Client: The target is the FeoA domain protein from Alienimonas.

Target sequence: MPLAPVSAPGDSDHVPCPTAQALADGTLIPLDLLRTGESGTVAEILGDAPAVHRLEELGLRIGAAVSVLREGPPALLALGSQRFCFRPDSGTMVLVALAPA

Starting minibinder sequence: PKITKEELKRIIESDGGGIAVVKVPANASDDELYDMGRNASKILEEIRPEFPNVILIVQPPPPPPQ

The two are predicted to dock like this:
């Protein structure tokens, strides 16, 4: 009784991070974990601004359709009519909304 | 179709040290792209003390505009 109030409002003050919630739900999957033949849409790119900018120049940006031709790392990816091999560094993460087969 | 350690270092330096964009011929097969990627990734592990945290990209040239 002294330690635990019955109704704590703390949960309403702390909204879970949408990215963490999406990962827990399986809505978003790190690109590194996709298997051969899976595809999806880039939903979020985490990393240093210069790195993210370079990835966007290559077409790897939010809303881009990506397919995994060979799982990695480094993964062989299809992005529209382009193919490339990609290995992120430890500070970069590309999150993908997986498409139905 | 192997990249040398010296070539990869030059690419990283020219791009400012955080990313390596390795170009391959337009006619490279999926297997050739994948093998090049694995070869370059192995070199990145060897040169990690000089070039930590490098993003690797191996790609053919973009298609010509139509």
């Amino acid at each position: 009784m002294p330690l635990a109030p019955v109704s704590a409002p703390g949960d309403s003050d702390h909204v879970p991070c949408p990215t963490a919630q999406a990962l827990a739900d399986g809505t978003l999957i790190p690109l590194d974990l996709l298997r051969t033949g899976e595809s999806g849409t880039v939903a979020e790119i985490l990393g240093d601004a210069p790195a993210v900018h370079r990835l966007e120049e290559l077409g790897l940006r939010i809303g881009a359709a990506v397919s995994v031709l060979r799982e990695g790392p480094p993964a062989l990816l299809a992005l529209g009519s382009q193919r490339f091999c990609f290995r992120p560094d430890s500070g970069t993460m590309v999150l993908v909304a997986l498409a139905p087969a | 179709p192997k990249i040398t350690k010296e070539e990869l270092k030059r690419i990283i330096e020219s791009d400012g040290g955080g990313i390596a964009v390795v170009k391959v011929p337009a006619n490279a097969s999926d297997d050739e792209l994948y093998d090049m990627g694995r070869n370059a990734s192995k070199i990145l592990e060897e040169i990690r003390p000089e070039f930590p945290n490098v993003i690797l990209i191996v790609q053919p040239p973009p298609p010509p505009p139509q």

Consultant: Every structure and binding effect here is computed, not measured.

Client: What's the binding verdict on N53L/V58Y in the binder?

Consultant: Unfavorable: predicted binding is weaker. The binder's V58, in its second strand, forms a backbone hydrogen bond with target C85 and rests against it, whereas Y58 finds no stable contact. In the preceding loop, L53 gives up the asparagine's contacts with target D89 and S90, and the binder shifts. Disrupted strand pairing is a plausible cause. The starting sequence remains the template, the best so far on which each design is built.

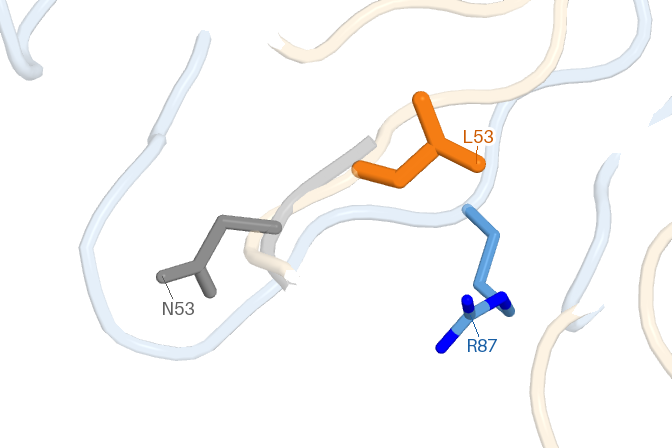
N53L near target R87, with the old binder laid onto the new pose, the old side chain gray, the new one orange and the target blue. Here and below, any dashes link polar atoms that lie close in one sampled model; the text follows the consensus of the predictions, so the two can differ.

Client: Relative to the template, is D31S/L56N a tighter or a looser binder?

Consultant: Looser, by prediction. D31, in the binder's second helix, forms a salt bridge with target R70, which serine reduces to a hydrogen bond. N56 keeps the backbone bond to target R87, but binder V58 loses its packing against target C85. Either the missing charge or the more polar strand could be responsible.

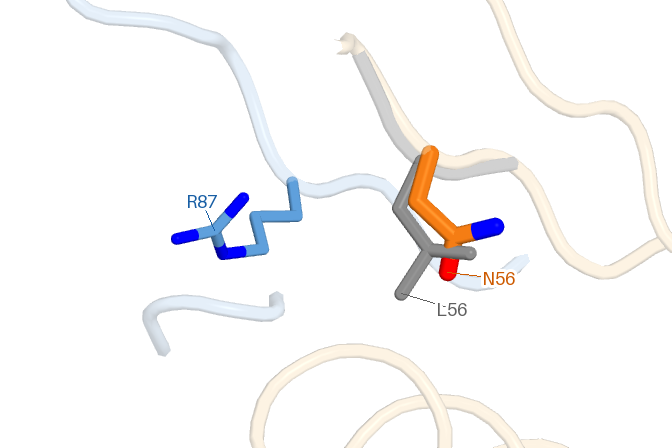
L56N beside target R87.

Client: Is R38K/L56D an improvement over the template?

Consultant: No, it's a predicted step backward. Lysine lies against target P74 as arginine does, and D56 retains the backbone bond to target R87. Despite new contacts along the strand, binder V58 again loses its packing with target C85. Two polar replacements of L56 now share that loss, suggesting that leucine helps seat the strand.

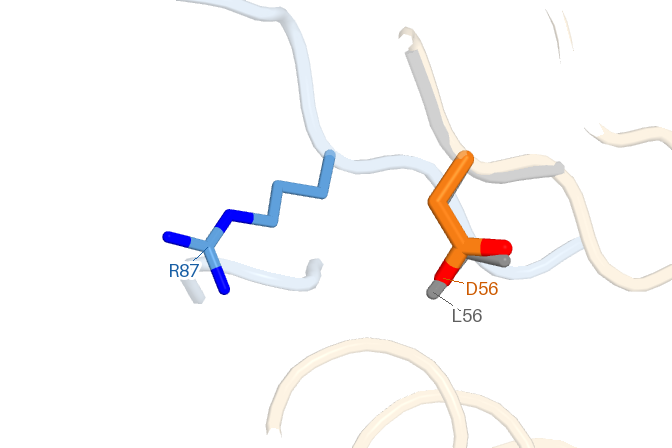
L56D beside target R87.

Client: Could you check whether P1N/I19F gives the target a stronger partner?

Consultant: Yes, a stronger predicted partner, and it becomes the template. I19, in the binder's first strand, leans on R54 in a target helix, and the larger phenylalanine also reaches target A51. Position 1 has no lasting target contact before or after. The ring covering more of the helix is the likelier explanation, though the replacements aren't separated.

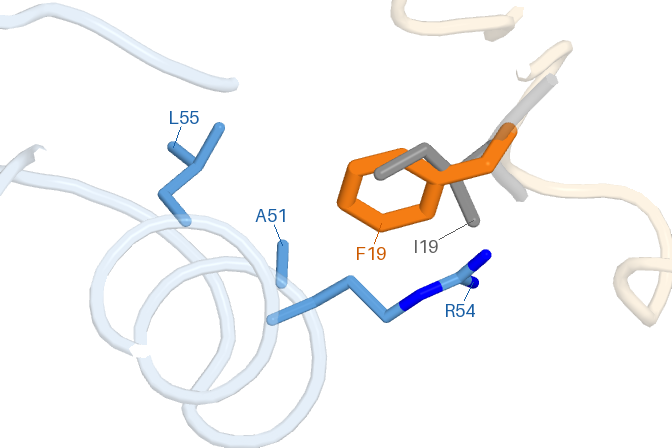
I19F with target A51, R54 and L55.

Client: Can I order I55T/Q59K without worrying about losing binding?

Consultant: Yes, binding is expected to hold steady, though the template stays as it is. Binder I55 sits against target F86, P88, D89 and T92. Threonine keeps the packing with F86 and P88 and hydrogen bonds to D89, while binder K59 settles against target L58. The new contacts may offset the lost nonpolar surface.

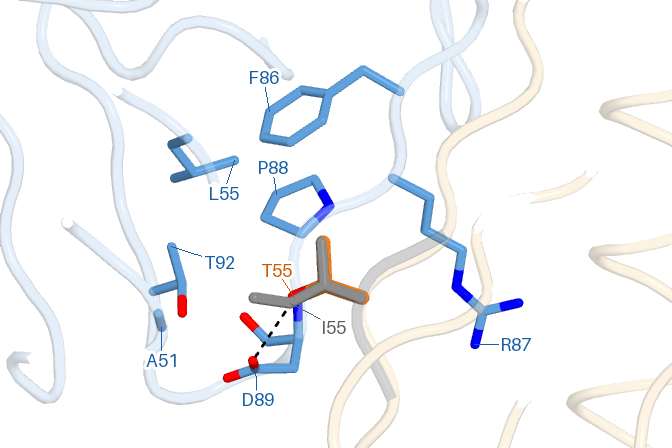
I55T among target residues including F86, P88, D89 and T92.

Client: Is Y34I/N53S predicted to be the better binder here?

Consultant: No, predicted far worse. Binder Y34 lies against target R70 and hydrogen bonds to the backbone of target E71. Isoleucine, shorter and without a hydroxyl, keeps only the packing. S53 loses the bond to target S90, and contacts with target R83 and R87 also drop away. Removing hydrogen bonds at two separate sites may loosen the whole interface.

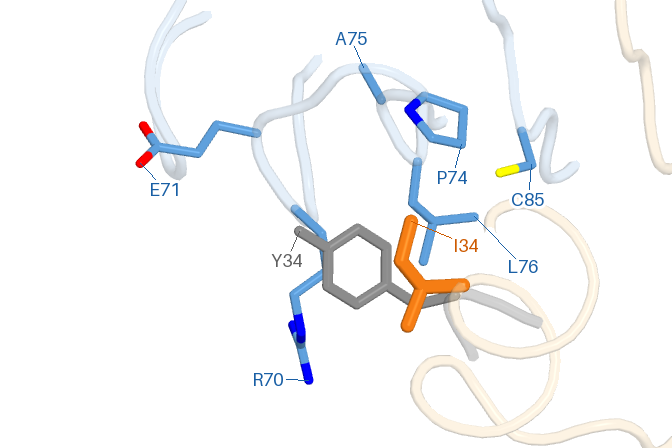
Y34I with target residues including R70, E71, P74 and L76.

Client: What's the verdict on D15Q/V58Q?

Consultant: Unfavorable: much weaker predicted binding. D15, in the binder's first helix, forms a salt bridge with target R54, which neutral glutamine only grazes. Q58 loses both the backbone bond and the packing with target C85, as tyrosine does. Valine's branched shape suits a strand and may hold that pairing in place, although the lost salt bridge could matter too.

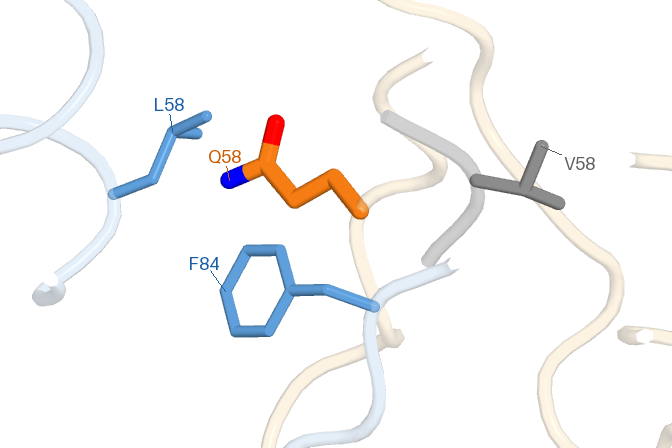
V58Q near target L58 and F84, with the old binder laid onto the new pose.

Client: Is E45H/I57M tighter or looser than the template?

Consultant: Much looser, as modelled. Histidine still hydrogen bonds to target R87 but lacks glutamate's salt bridge. Binder I57 fits against a hydrophobic patch of target L58, F84 and F86, and the more flexible methionine loses F86. The binder shifts, shedding other contacts with target R83 and R87. Both the charge pairing and the hydrophobic fit may contribute.

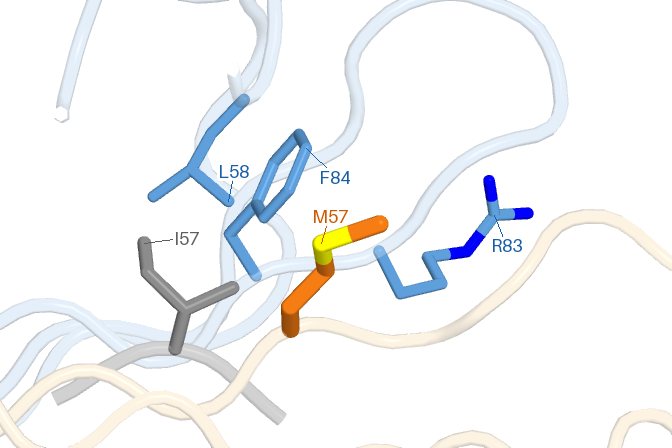
I57M near target L58, R83 and F84, with the old binder laid onto the new pose.

Client: Does D30F/N53Y improve on the template?

Consultant: No, it's predicted to be a large step backward. In the template, binder D30 touches target L76 and forms a salt bridge with target R83, while binder N53 bonds to target S90. The design cannot be placed reliably on the target, so its contacts are unknown. Bulky rings presumably suit these small polar sites poorly.

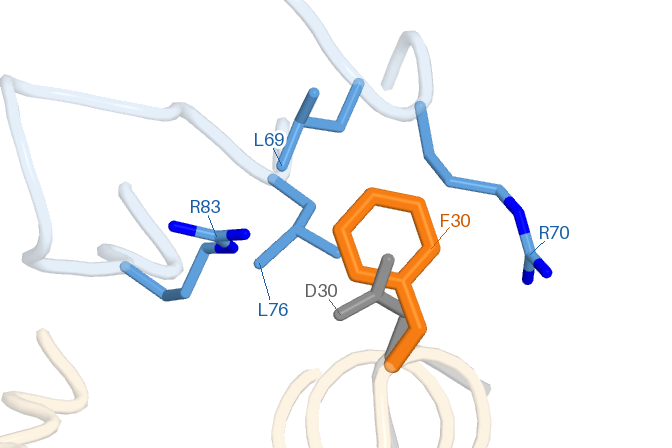
D30F with target L69, R70, L76 and R83.

Client: Could you check whether Q59K/P61E makes a stronger partner than the template?

Consultant: Yes, it's predicted to be stronger, and both replacements are carried forward. The contacts don't explain why. Binder position 59 only brushes target L58, R83 and F84 with either side chain, and position 61 has no persistent contact. Elsewhere, binder N53 gains contact with target D89 while binder R38 loses target P74.

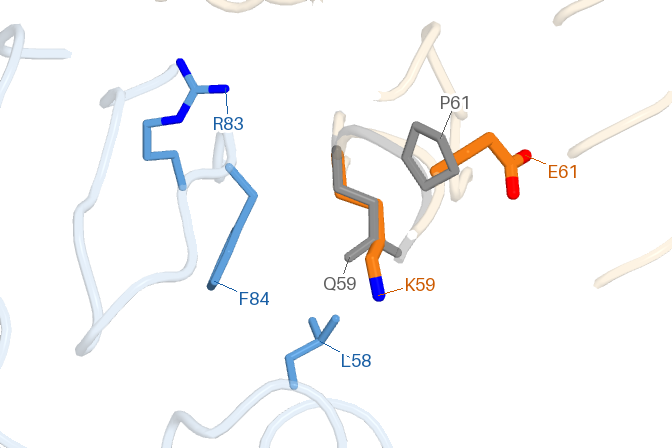
Q59K/P61E with target L58, R83 and F84.

Client: Can I order F19M/L33N without losing binding?

Consultant: Yes, predicted binding is about the same, so the template is unchanged. Binder F19 now covers target A51, R54 and L55, and methionine keeps only R54. Binder L33 meets target L76 and R83, and asparagine keeps only L76, though binder D30 adds packing against R83. These losses seem tolerable, which cautions against crediting the earlier gain to the phenylalanine ring alone.

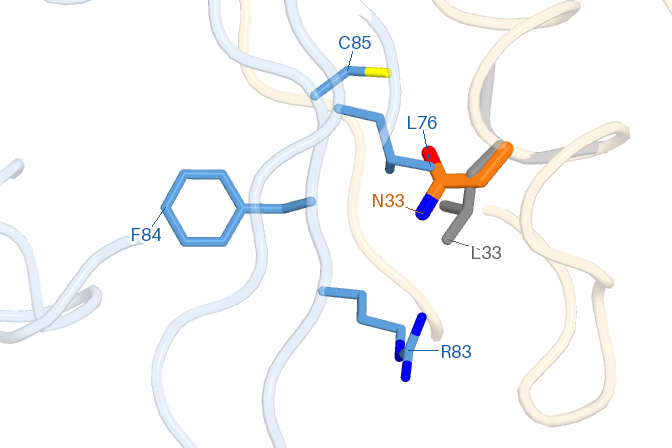
L33N with target L76, R83, F84 and C85.

Client: Is L33K/Y34R predicted to be the better binder?

Consultant: No, predicted far worse, with no dependable placement on the target. In the template, L33 and Y34 rest against target R83 and R70 respectively. The replacements would put positive charges beside both arginines, so repulsion is a reasonable inference. It also fits the tolerance for neutral asparagine at position 33.

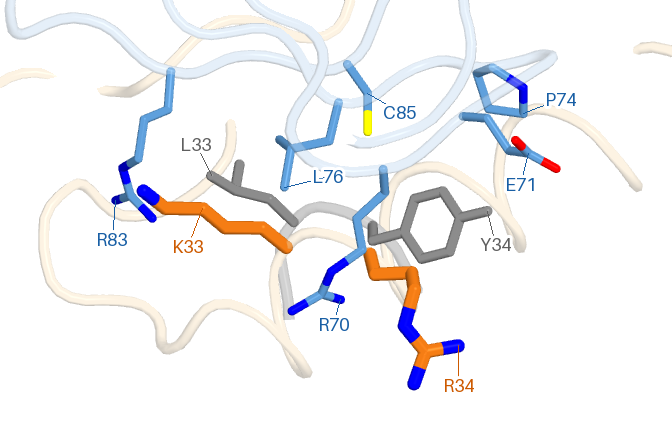
L33K/Y34R laid onto the earlier design's pose, with target residues including R70, L76 and R83.

Client: What's the binding verdict on V54F/L56A?

Consultant: Unfavorable: computed binding is much weaker. The binder's loop residue V54 hardly meets the target, but phenylalanine reaches target A51, R54, L55 and F86. Meanwhile, A56 loses leucine's packing and backbone bond with target R87. The interface appears to rearrange at the expense of strand pairing, a cost the ring's new contacts don't seem to cover.

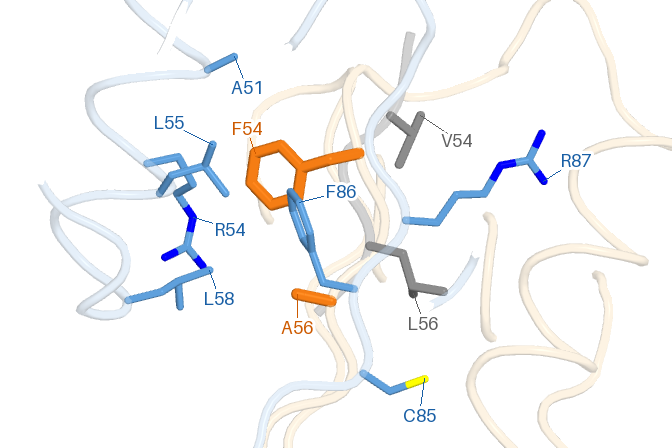
V54F/L56A with target residues including A51, R54, L55, F86 and R87, the old binder laid onto the new pose.

Client: Relative to the template, is S14A/E45D tighter or looser?

Consultant: Tighter, by prediction, and it becomes the template. Aspartate preserves the salt bridge to target R87 with a shorter side chain, and binder position 14 has no stable target contact either way. The only new neighbor for R87 is binder R48, a like charge, so the contacts don't explain the gain. Alanine may stabilize the first helix, or aspartate may hold the bridge with less flexibility.

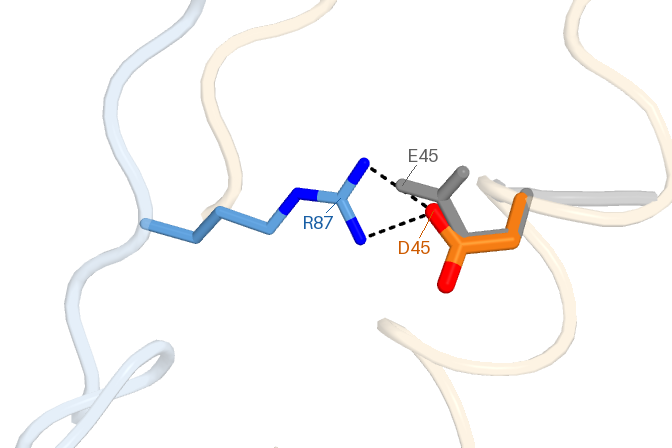
E45D beside target R87.

Client: Is G37M/V54M an improvement?

Consultant: No, it's a large predicted step backward. G37, in the binder's second helix, lies just at the reach of target P74 and C85. Methionine presses against both, plus target F86 and R87, but binder L33, S41 and V58 lose their packing with target L76, P74 and C85 respectively. M54 stays peripheral, like valine. The added bulk at position 37 may wedge the surfaces apart.

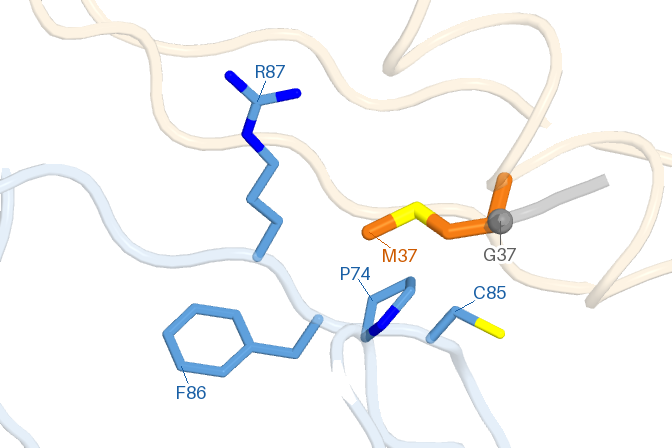
G37M with target P74, C85, F86 and R87.

Client: Could you check whether Y34Q/L56F gives the target a stronger partner?

Consultant: No, a much weaker one in the prediction. Q34 keeps the bond to target E71 and adds bonds to target R70 and P74, but loses tyrosine's contact with target L76. F56 stays paired with target R87 and reaches P74, which binder S41 no longer rests against. Extra hydrogen bonds may not compensate for tyrosine's ring, or phenylalanine may crowd the site.

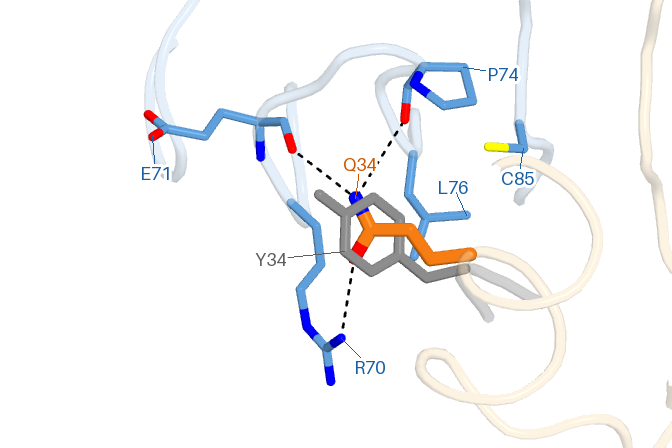
Y34Q with target R70, E71, P74, L76 and C85.

Client: Can I order L44Y/D45E without worrying about binding?

Consultant: No, binding is expected to drop. Tyrosine lies against target R87 as leucine does, and the restored glutamate keeps that salt bridge. The losses are elsewhere: binder N53's bond to target S90 and binder V58's packing with target C85. The result fits a preference for aspartate at position 45, but the bulkier tyrosine could equally be responsible.

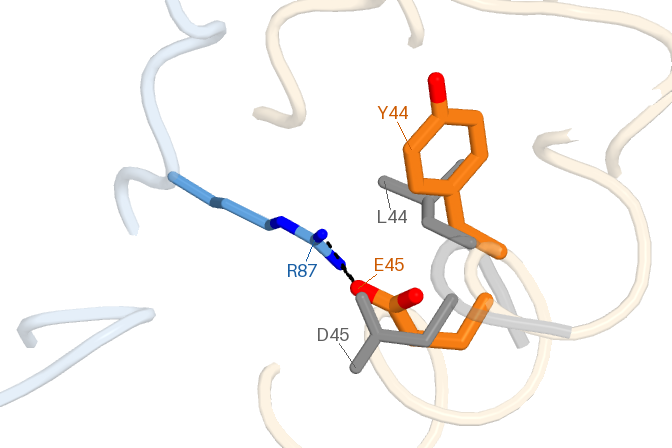
L44Y/D45E beside target R87.

Client: Is D31E/V54E predicted to be the better binder here?

Consultant: No, predicted far worse. E31 keeps the negative charge yet loses the salt bridge to target R70, suggesting that side chain length matters too. E54 remains at the margin, like valine, but brings an acid near target D89, which may add repulsion.

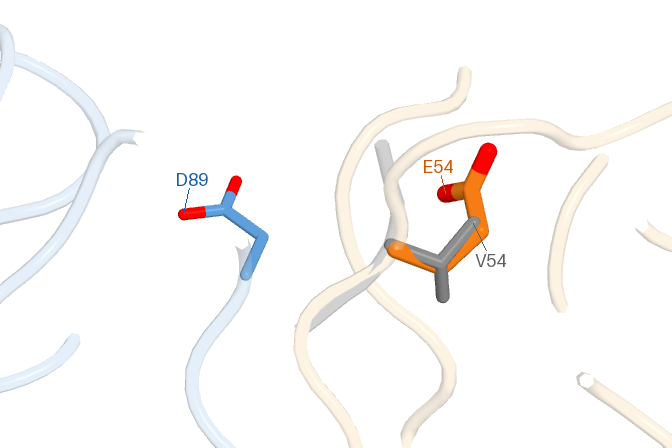
V54E near target D89.

Client: Which design comes out best overall?

Consultant: The one carrying P1N/S14A/I19F/E45D/Q59K/P61E. It is predicted to bind far better than the starting sequence, with a confidently modelled interface.

Final sequence: NKITKEELKRIIEADGGGFAVVKVPANASDDELYDMGRNASKILDEIRPEFPNVILIVKPEPPPPQ

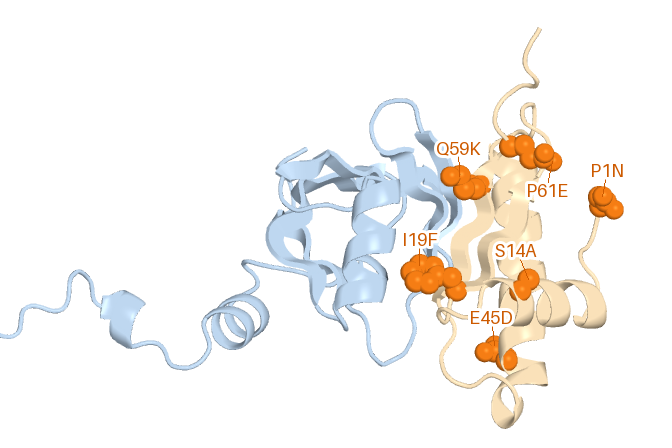
The final complex, with the target pale blue, the binder pale orange and side chains that differ from the start as orange spheres.

Client: What does this target want from a binder?

Consultant: The predictions favor a binder strand paired with the target's, through backbone bonds from L56 to target R87 and from V58 to target C85. Moderately sized hydrophobic side chains suit this strand, with I57 against target L58, F84 and F86. Binder I55 can also be threonine, at least alongside Q59K.

Around that core, they favor short acidic side chains facing the target's arginines: binder D15, D30, D31 and D45 opposite R54, R83, R70 and R87 respectively. They also favor binder Y34 for its ring and hydrogen bond, N53 for its bond to target S90, and a sizable hydrophobic residue at position 19 against the target helix.

The predictions argue against positive charges at binder positions 33 and 34 together, added bulk at 37 and 54, and polar or aromatic residues at 56 and 58. Because the replacements come in pairs, each single-position preference is an inference. Overall, preserving the strand pairing and salt bridges appears to matter more than adding contacts.